Q: The target is PqqA binding protein from Gammaproteobacteria.

Target sequence: MIENHHIINIAPLHRFQWEEAQQCFVILYPEGMVQLNPTAGEILRRCDGQRCVTDIVRDLQNTFPEGGNAIAADVSDFLEAAQEHGWISIK

Starting nanobody, numbered sequentially along the chain: QVKLEESGGGSVQAGGSLRLSCAASGHDLKYYSMGWFRQVPGKEREGVARIRLRSGSTWYADSVRDRFTISQDNAKNTVYLQMNSLKLEDTAIYYCTLERSVPLVRGEGDIVWGQGTQVTVSS

Predicted complex (target, then binder):
């Protein structure tokens, strides 16, 4: 269960990067690659092992002001799902 | 395969109320949102209301805010649209929808549409 104070990082043995040929963010892991939805990519690029959930939401709200209050709910739903997939860890 | 079972439409006089229901047949829908779009023949579909199944947070179109309420039954993957103070302009086909609240992977974003339920408001 992910809470606002938790600091979020990309999980061990996973790498997050932009893939120029496909024009999307990806997660690379030893046995494959995941092509991310744009919203997932924007959230994950802020999962740097230094930002907590509150900081991630604030940064996204500053970058995408049209998202308003929905951004917090989107981030919460995303991080829970990403943790279940093993893409992220709590520091 | 997820299927949507819709019910509750019909005819009502202006100022009256109707309640729509939509049940999703599926597993593991907590990261999904459900809601309604509506369509007047010859016009584009418009969003009416949505609810995130995990948190219960809601969204409403400005045209229905304070008159319509979307809610969920936590145990049954079912959502309800309570439509109060109905107006002639609320006459439309109402489509239940299911979609991921936040798509994770590329290509993940398809909306599942119900068959549609006629709502007719008369004077």
């Amino acid at each position: 269960m992910i809470e606002n104070h938790h600091i979020i990082n990309i999980a061990p043995l996973h790498r997050f990067q932009w893939e120029e040929a496909q024009q999307c963010f990806v997660i690379l892991y030893p046995e494959g690659m995941v092509q991310l939805n744009p919203t997932a990519g924007e959230i994950l690029r802020r999962c740097d092992g230094q930002r907590c959930v509150t900081d991630i939401v604030r940064d996204l709200q500053n970058t995408f002001p049209e998202g308003g209050n929905a951004i917090a709910a989107d981030v919460s739903d995303f991080l829970e799902a990403a943790q279940e997939h093993g893409w992220i860890s709590i520091k | 395969q997820v299927k949507l079972e819709e019910s509750g439409g019909g005819s009502v006089q202006a100022g009256g109320s109707l309640r729509l229901s939509c049940a999703a047949s599926g597993h593991d829908l907590k990261y999904y949102s459900m809601g309604w779009f509506r369509q007047v023949p010859g016009k584009e579909r418009e969003g009416v209301a949505r609810i995130r199944l995990r948190s219960g947070s809601t969204w409403y179109a400005d045209s229905v805010r304070d008159r319509f309420t979307i809610s969920q039954d936590n145990a049954k993957n079912t959502v309800y649209l309570q439509m109060n103070s109905l107006k002639l302009e609320d006459t439309a086909i109402y489509y239940c929808t299911l979609e991921r609240s936040v798509p994770l992977v590329r290509g993940e974003g398809d909306i599942v549409w119900g068959q549609g339920t006629q709502v007719t408001v008369s004077s």

A: Every structure and outcome here reflects a computed prediction of the interface, not a laboratory measurement.

Q: What happens with R100->H, S101->T and V105->Y in the binder's CDR3?

A: R100 grazes target A81, S101 grazes target D74 and D77, and V105 rests against target V34 and W87. The variant comes out behind in the prediction. H100 has no stable contact, T101 leans on D77, and Y105 keeps valine's partners while hydrogen bonding to target H85. Binder E108 adds a backbone hydrogen bond to target N37. These gains don't explain the setback, and no single change can be blamed.

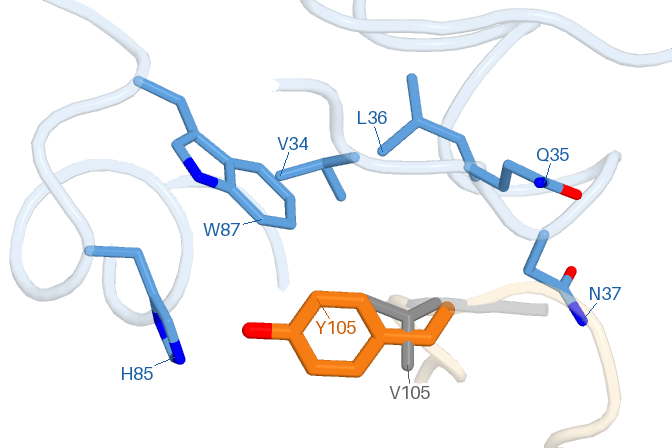
V105->Y near target V34, H85 and W87, with the old side chain gray, the new one orange and target residues blue. Here and below, any dashes link polar atoms that lie close in one sampled model; some don't hold up in repeat predictions, and the text doesn't count them.

Q: What about R52->P, L104->F and R106->F together?

A: In CDR2, R52 touches target A73 and forms salt bridges with D74 and D77. L104 contacts target N37, F78, A81 and W87, while R106 meets target Q22, C24 and Q35. This variant falls far behind the starting design, and the prediction cannot place it reliably. Lost salt bridges could contribute, but the changes' effects are entangled.

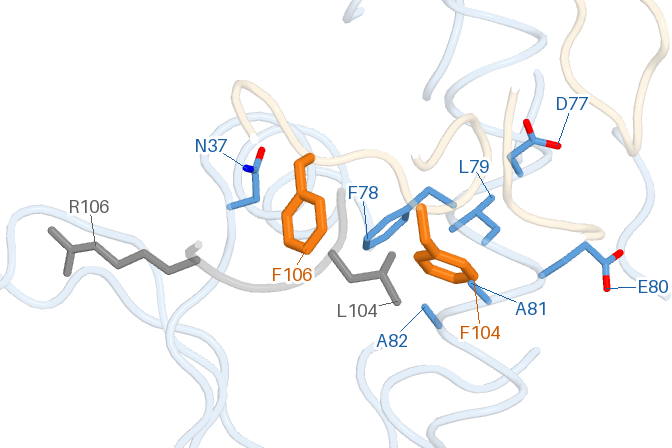
L104->F and R106->F, overlaid on the earlier design's pose, with target N37, F78 and A81.

Q: And R106->Q alone?

A: The arginine lies against target C24 and Q35, hydrogen bonds to Q35 and the backbone of Q22, and pairs backbones with Q35. Glutamine comes out about level, so arginine stays. Q106 retains the backbone pairing, touches target Q35 and L36, and bonds to the L36 backbone. Those new contacts may offset the lost ones.

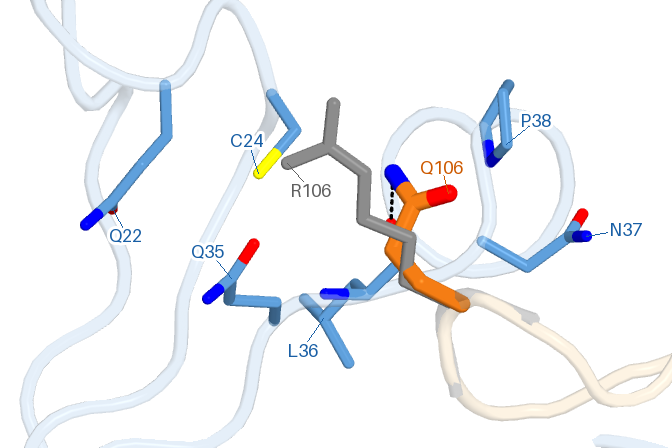
R106->Q beside target Q22, C24, Q35 and L36.

Q: How does R106->H compare?

A: It replaces the same arginine beside target Q22, C24 and Q35, and lands far behind in the prediction. Histidine keeps only the packing and backbone pairing with Q35. Its shorter, stiffer side chain probably cannot reach the polar partners available to arginine or glutamine.

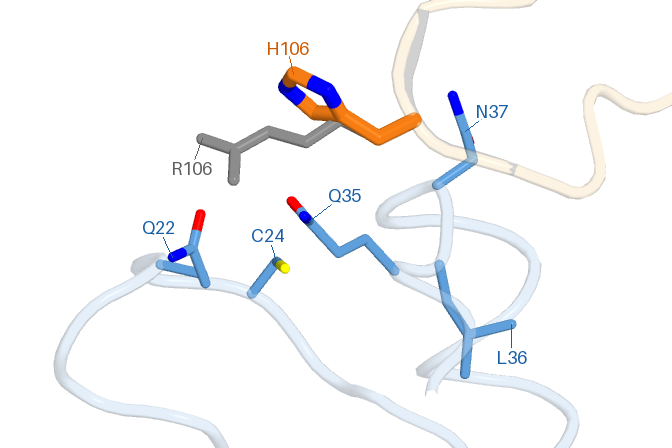
R106->H beside target Q22, C24 and Q35.

Q: What does L104->F do by itself?

A: Leucine nestles against target F78, A81 and W87 and pairs backbones with N37. The prediction puts phenylalanine behind. It keeps those contacts and reaches target H85, while binder V105 gains a backbone bond to N37. However, binder V102 loses target F78, and binder P103 loses N37. The larger ring seems to displace its neighbors in the loop.

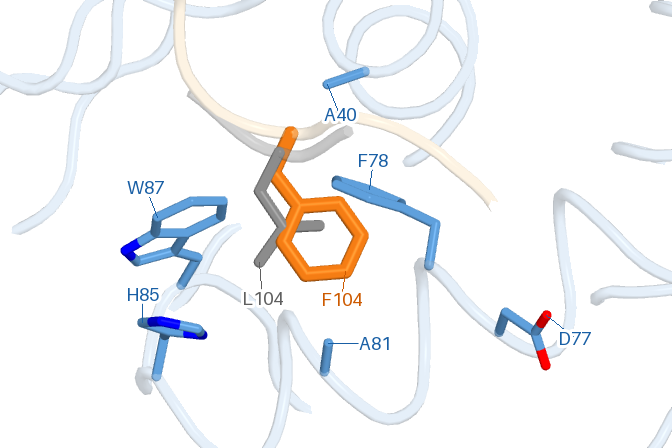
L104->F among target F78, A81, H85 and W87.

Q: Suppose Y31->N, P103->S and R106->N are combined?

A: Y31, in CDR1, lies along target D77, E80, A81 and E84. P103 touches target N37, and R106 meets target Q22, C24 and Q35. The combination comes out far behind, with no dependable placement on the target. Small polar residues may give up too much contact surface, though their separate effects are unknown.

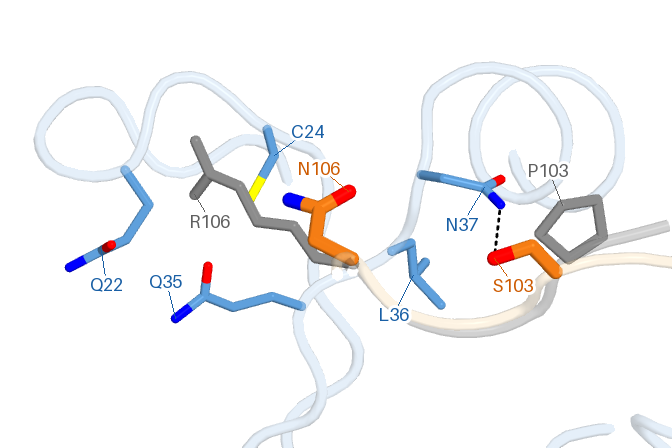
R106->N and P103->S near target Q22, Q35 and N37.

Q: Where does R106->T land?

A: Against arginine, with its contacts to target Q22, C24 and Q35, threonine comes out behind. It keeps the packing and backbone pairing with Q35 and bonds to the backbone of target L36, but lacks glutamine's packing against L36. A long, flexible polar side chain appears to suit this strand better.

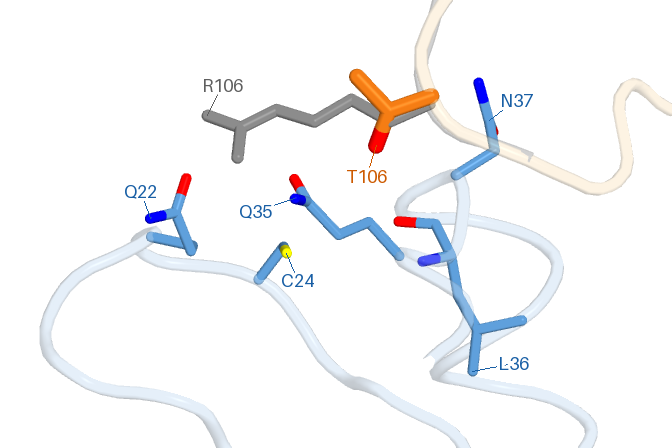
R106->T beside target Q35 and L36.

Q: What about Y31->F?

A: Tyrosine covers target D77, E80, A81 and E84 and hydrogen bonds to E84. Phenylalanine comes out ahead in the prediction, making this the working design. The ring still lies on E80, A81 and E84, and binder S101 now settles against D77. The hydrogen bond seems dispensable, perhaps because the hydroxyl is costly to pull out of water.

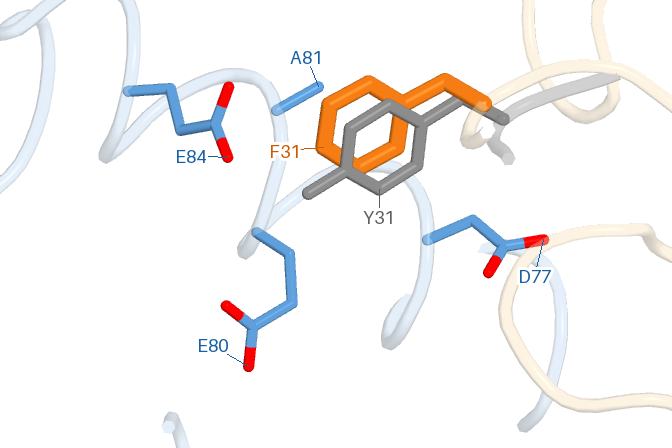
Y31->F against target D77, E80, A81 and E84.

Q: With F31 in place, how does V102->N fare?

A: Valine sits against target D74 and F78. The variant drops far behind the working design, and its position on the target is uncertain. Asparagine is similar in size, so the likely problem is a polar amide where F78 favors a hydrophobic partner.

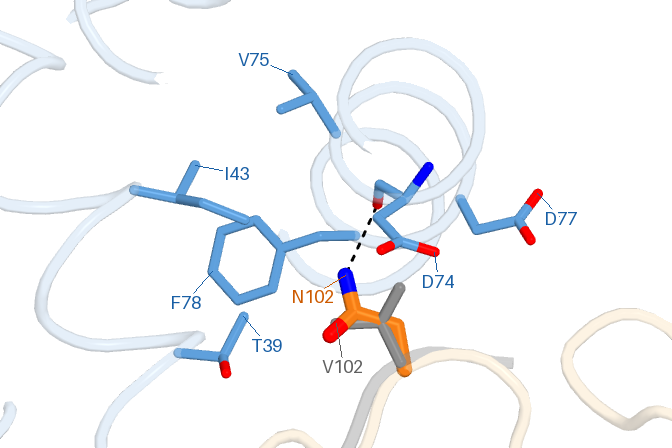
V102->N near target T39, I43, D74 and F78.

Q: And R52->M?

A: Here arginine rests on target A73 and D74 and forms salt bridges with D74 and D77. Methionine comes out far behind, touching A73 and D77 with no charge to pair. Binder F31 gains contact with D77 and binder V102 with target T39, while binder S101 loses its packing against D77. Packing apparently cannot replace the salt bridges.

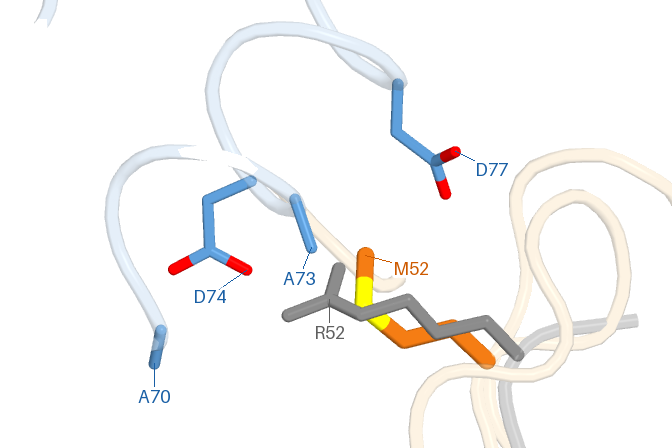
R52->M facing target A73, D74 and D77.

Q: What does S55->T do in CDR2?

A: Serine has no consistent contact with the target. Threonine comes out ahead and joins F31 in the working design. It only brushes target D77, so the contacts don't explain the gain. Its branched side chain might steady the loop.

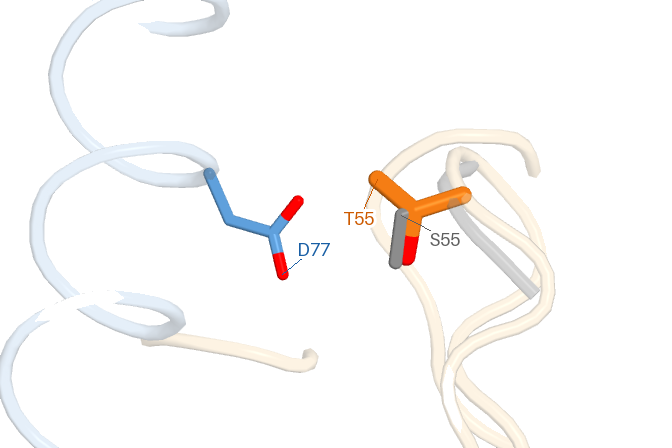
S55->T near target D77.

Q: How about D110->E in CDR3?

A: The aspartate makes no lasting target contact. The prediction is essentially a tie, so D110 stays. Glutamate finds no steady partner either, which may be why it matters little, although binder R54 gains a hydrogen bond to the backbone of target S76.

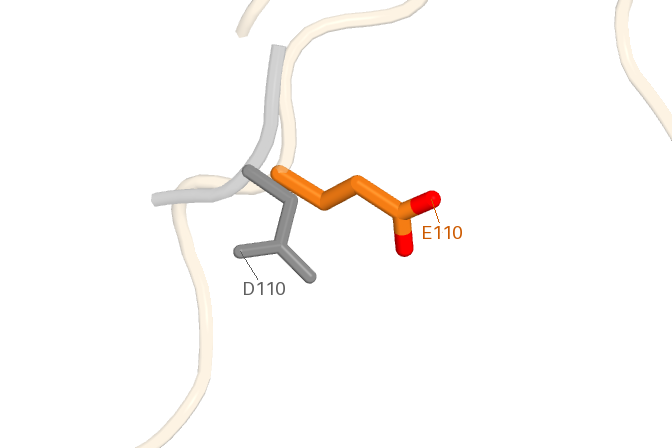
D110->E, with no target residue close enough to draw.

Q: What follows from P103->H?

A: Proline leans on target N37. Histidine comes out behind in the prediction. It still touches N37, and binder V102 picks up target D77, but binder V105 loses target V34 and W87. Proline's rigidity may hold the loop in a shape that presents V105 to that hydrophobic patch.

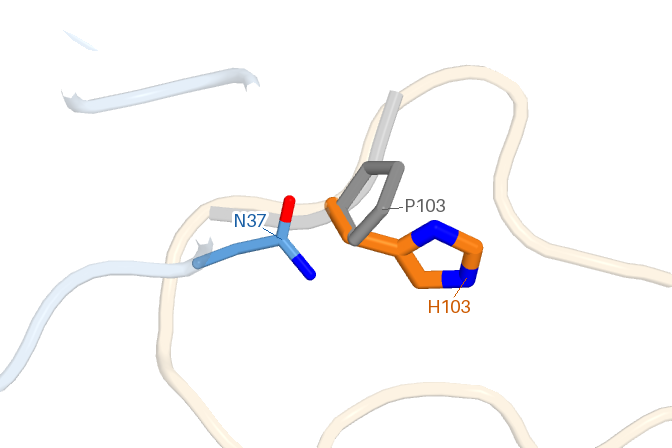
P103->H beside target N37.

Q: And R54->S?

A: This CDR2 arginine hydrogen bonds to target S76, lies along D77 and E80, and forms a salt bridge with D77. Serine leaves the variant far behind, making only a hydrogen bond to D77. Binder F31 gains D77 and binder V102 gains target T39, while binder S101 slips off D77. Arginine's reach and charge probably both matter on this acidic helix.

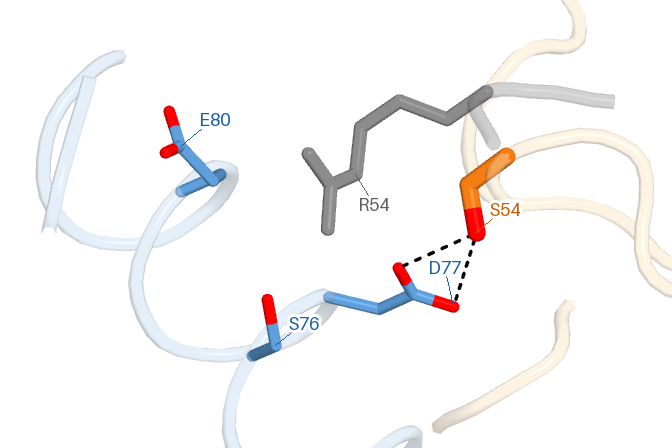
R54->S facing target S76, D77 and E80.

Q: What happens when S33->I, V105->F and I111->P come together?

A: Binder S33 and I111 have no stable target contacts, while V105 touches target V34 and W87. The variant comes out ahead, and all three changes enter the working design. F105 keeps valine's partners, and I33 and P111 still lack steady contacts. Target D77 gains packing from binder F31 and R52 and a hydrogen bond from binder S101, while binder R54 loses target E80.

Phenylalanine may cover the patch more fully, or the other changes may reshape the loops, but none can be credited alone. The earlier Y105 also came with other changes, so the two rings cannot be compared directly.

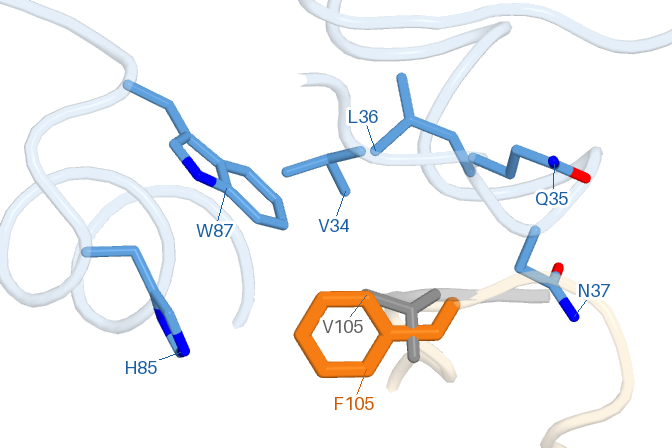
V105->F near target V34, H85 and W87.

Q: How does R52->Q fare?

A: Arginine now lies against target A73 and D77, with salt bridges to D74 and D77. The prediction places glutamine far behind. It preserves the packing and hydrogen bonds to D77, but forms no salt bridge. Together with methionine's result, this suggests that the position needs positive charge.

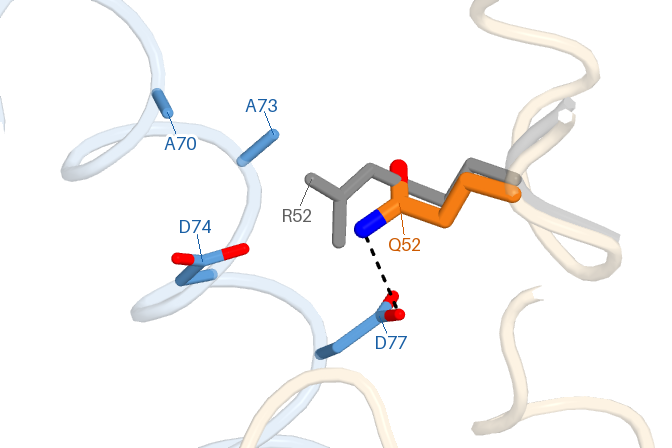
R52->Q facing target A73, D74 and D77.

Q: Which design is best overall?

A: It is the working design carrying Y31->F, S33->I, S55->T, V105->F and I111->P. It comes out far ahead of the start, with a confidently predicted interface.

Final sequence: QVKLEESGGGSVQAGGSLRLSCAASGHDLKFYIMGWFRQVPGKEREGVARIRLRTGSTWYADSVRDRFTISQDNAKNTVYLQMNSLKLEDTAIYYCTLERSVPLFRGEGDPVWGQGTQVTVSS

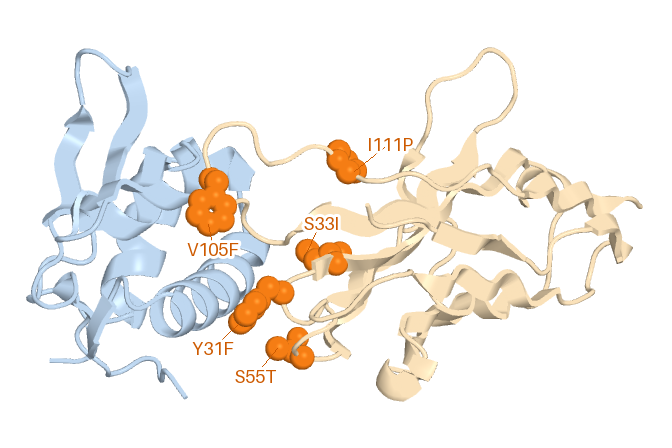
The whole final complex, with the target pale blue, the binder pale orange and side chains that differ from the start as orange spheres.

Q: What does this target want from a binder?

A: Along the target's acidic helix, the predictions favor arginines at binder positions 52 and 54, the first pairing with D74 and D77 and the second with D77. They also prefer phenylalanine to tyrosine at binder position 31, over target E80, A81 and E84. Binder K30 forms a salt bridge with E84, though no variant tests it.

In CDR3, they favor hydrophobic V102 and L104 against target F78, with P103 between them, and a hydrophobic residue at 105 against target V34 and W87. Binder positions 104 and 106 pair backbones with target N37 and Q35 respectively, and 106 suits a long polar side chain, arginine or glutamine.

The predictions argue against neutralizing binder position 52 or 54, putting asparagine at 102 or histidine at 103, enlarging 104 to phenylalanine, and shortening 106 to histidine or threonine.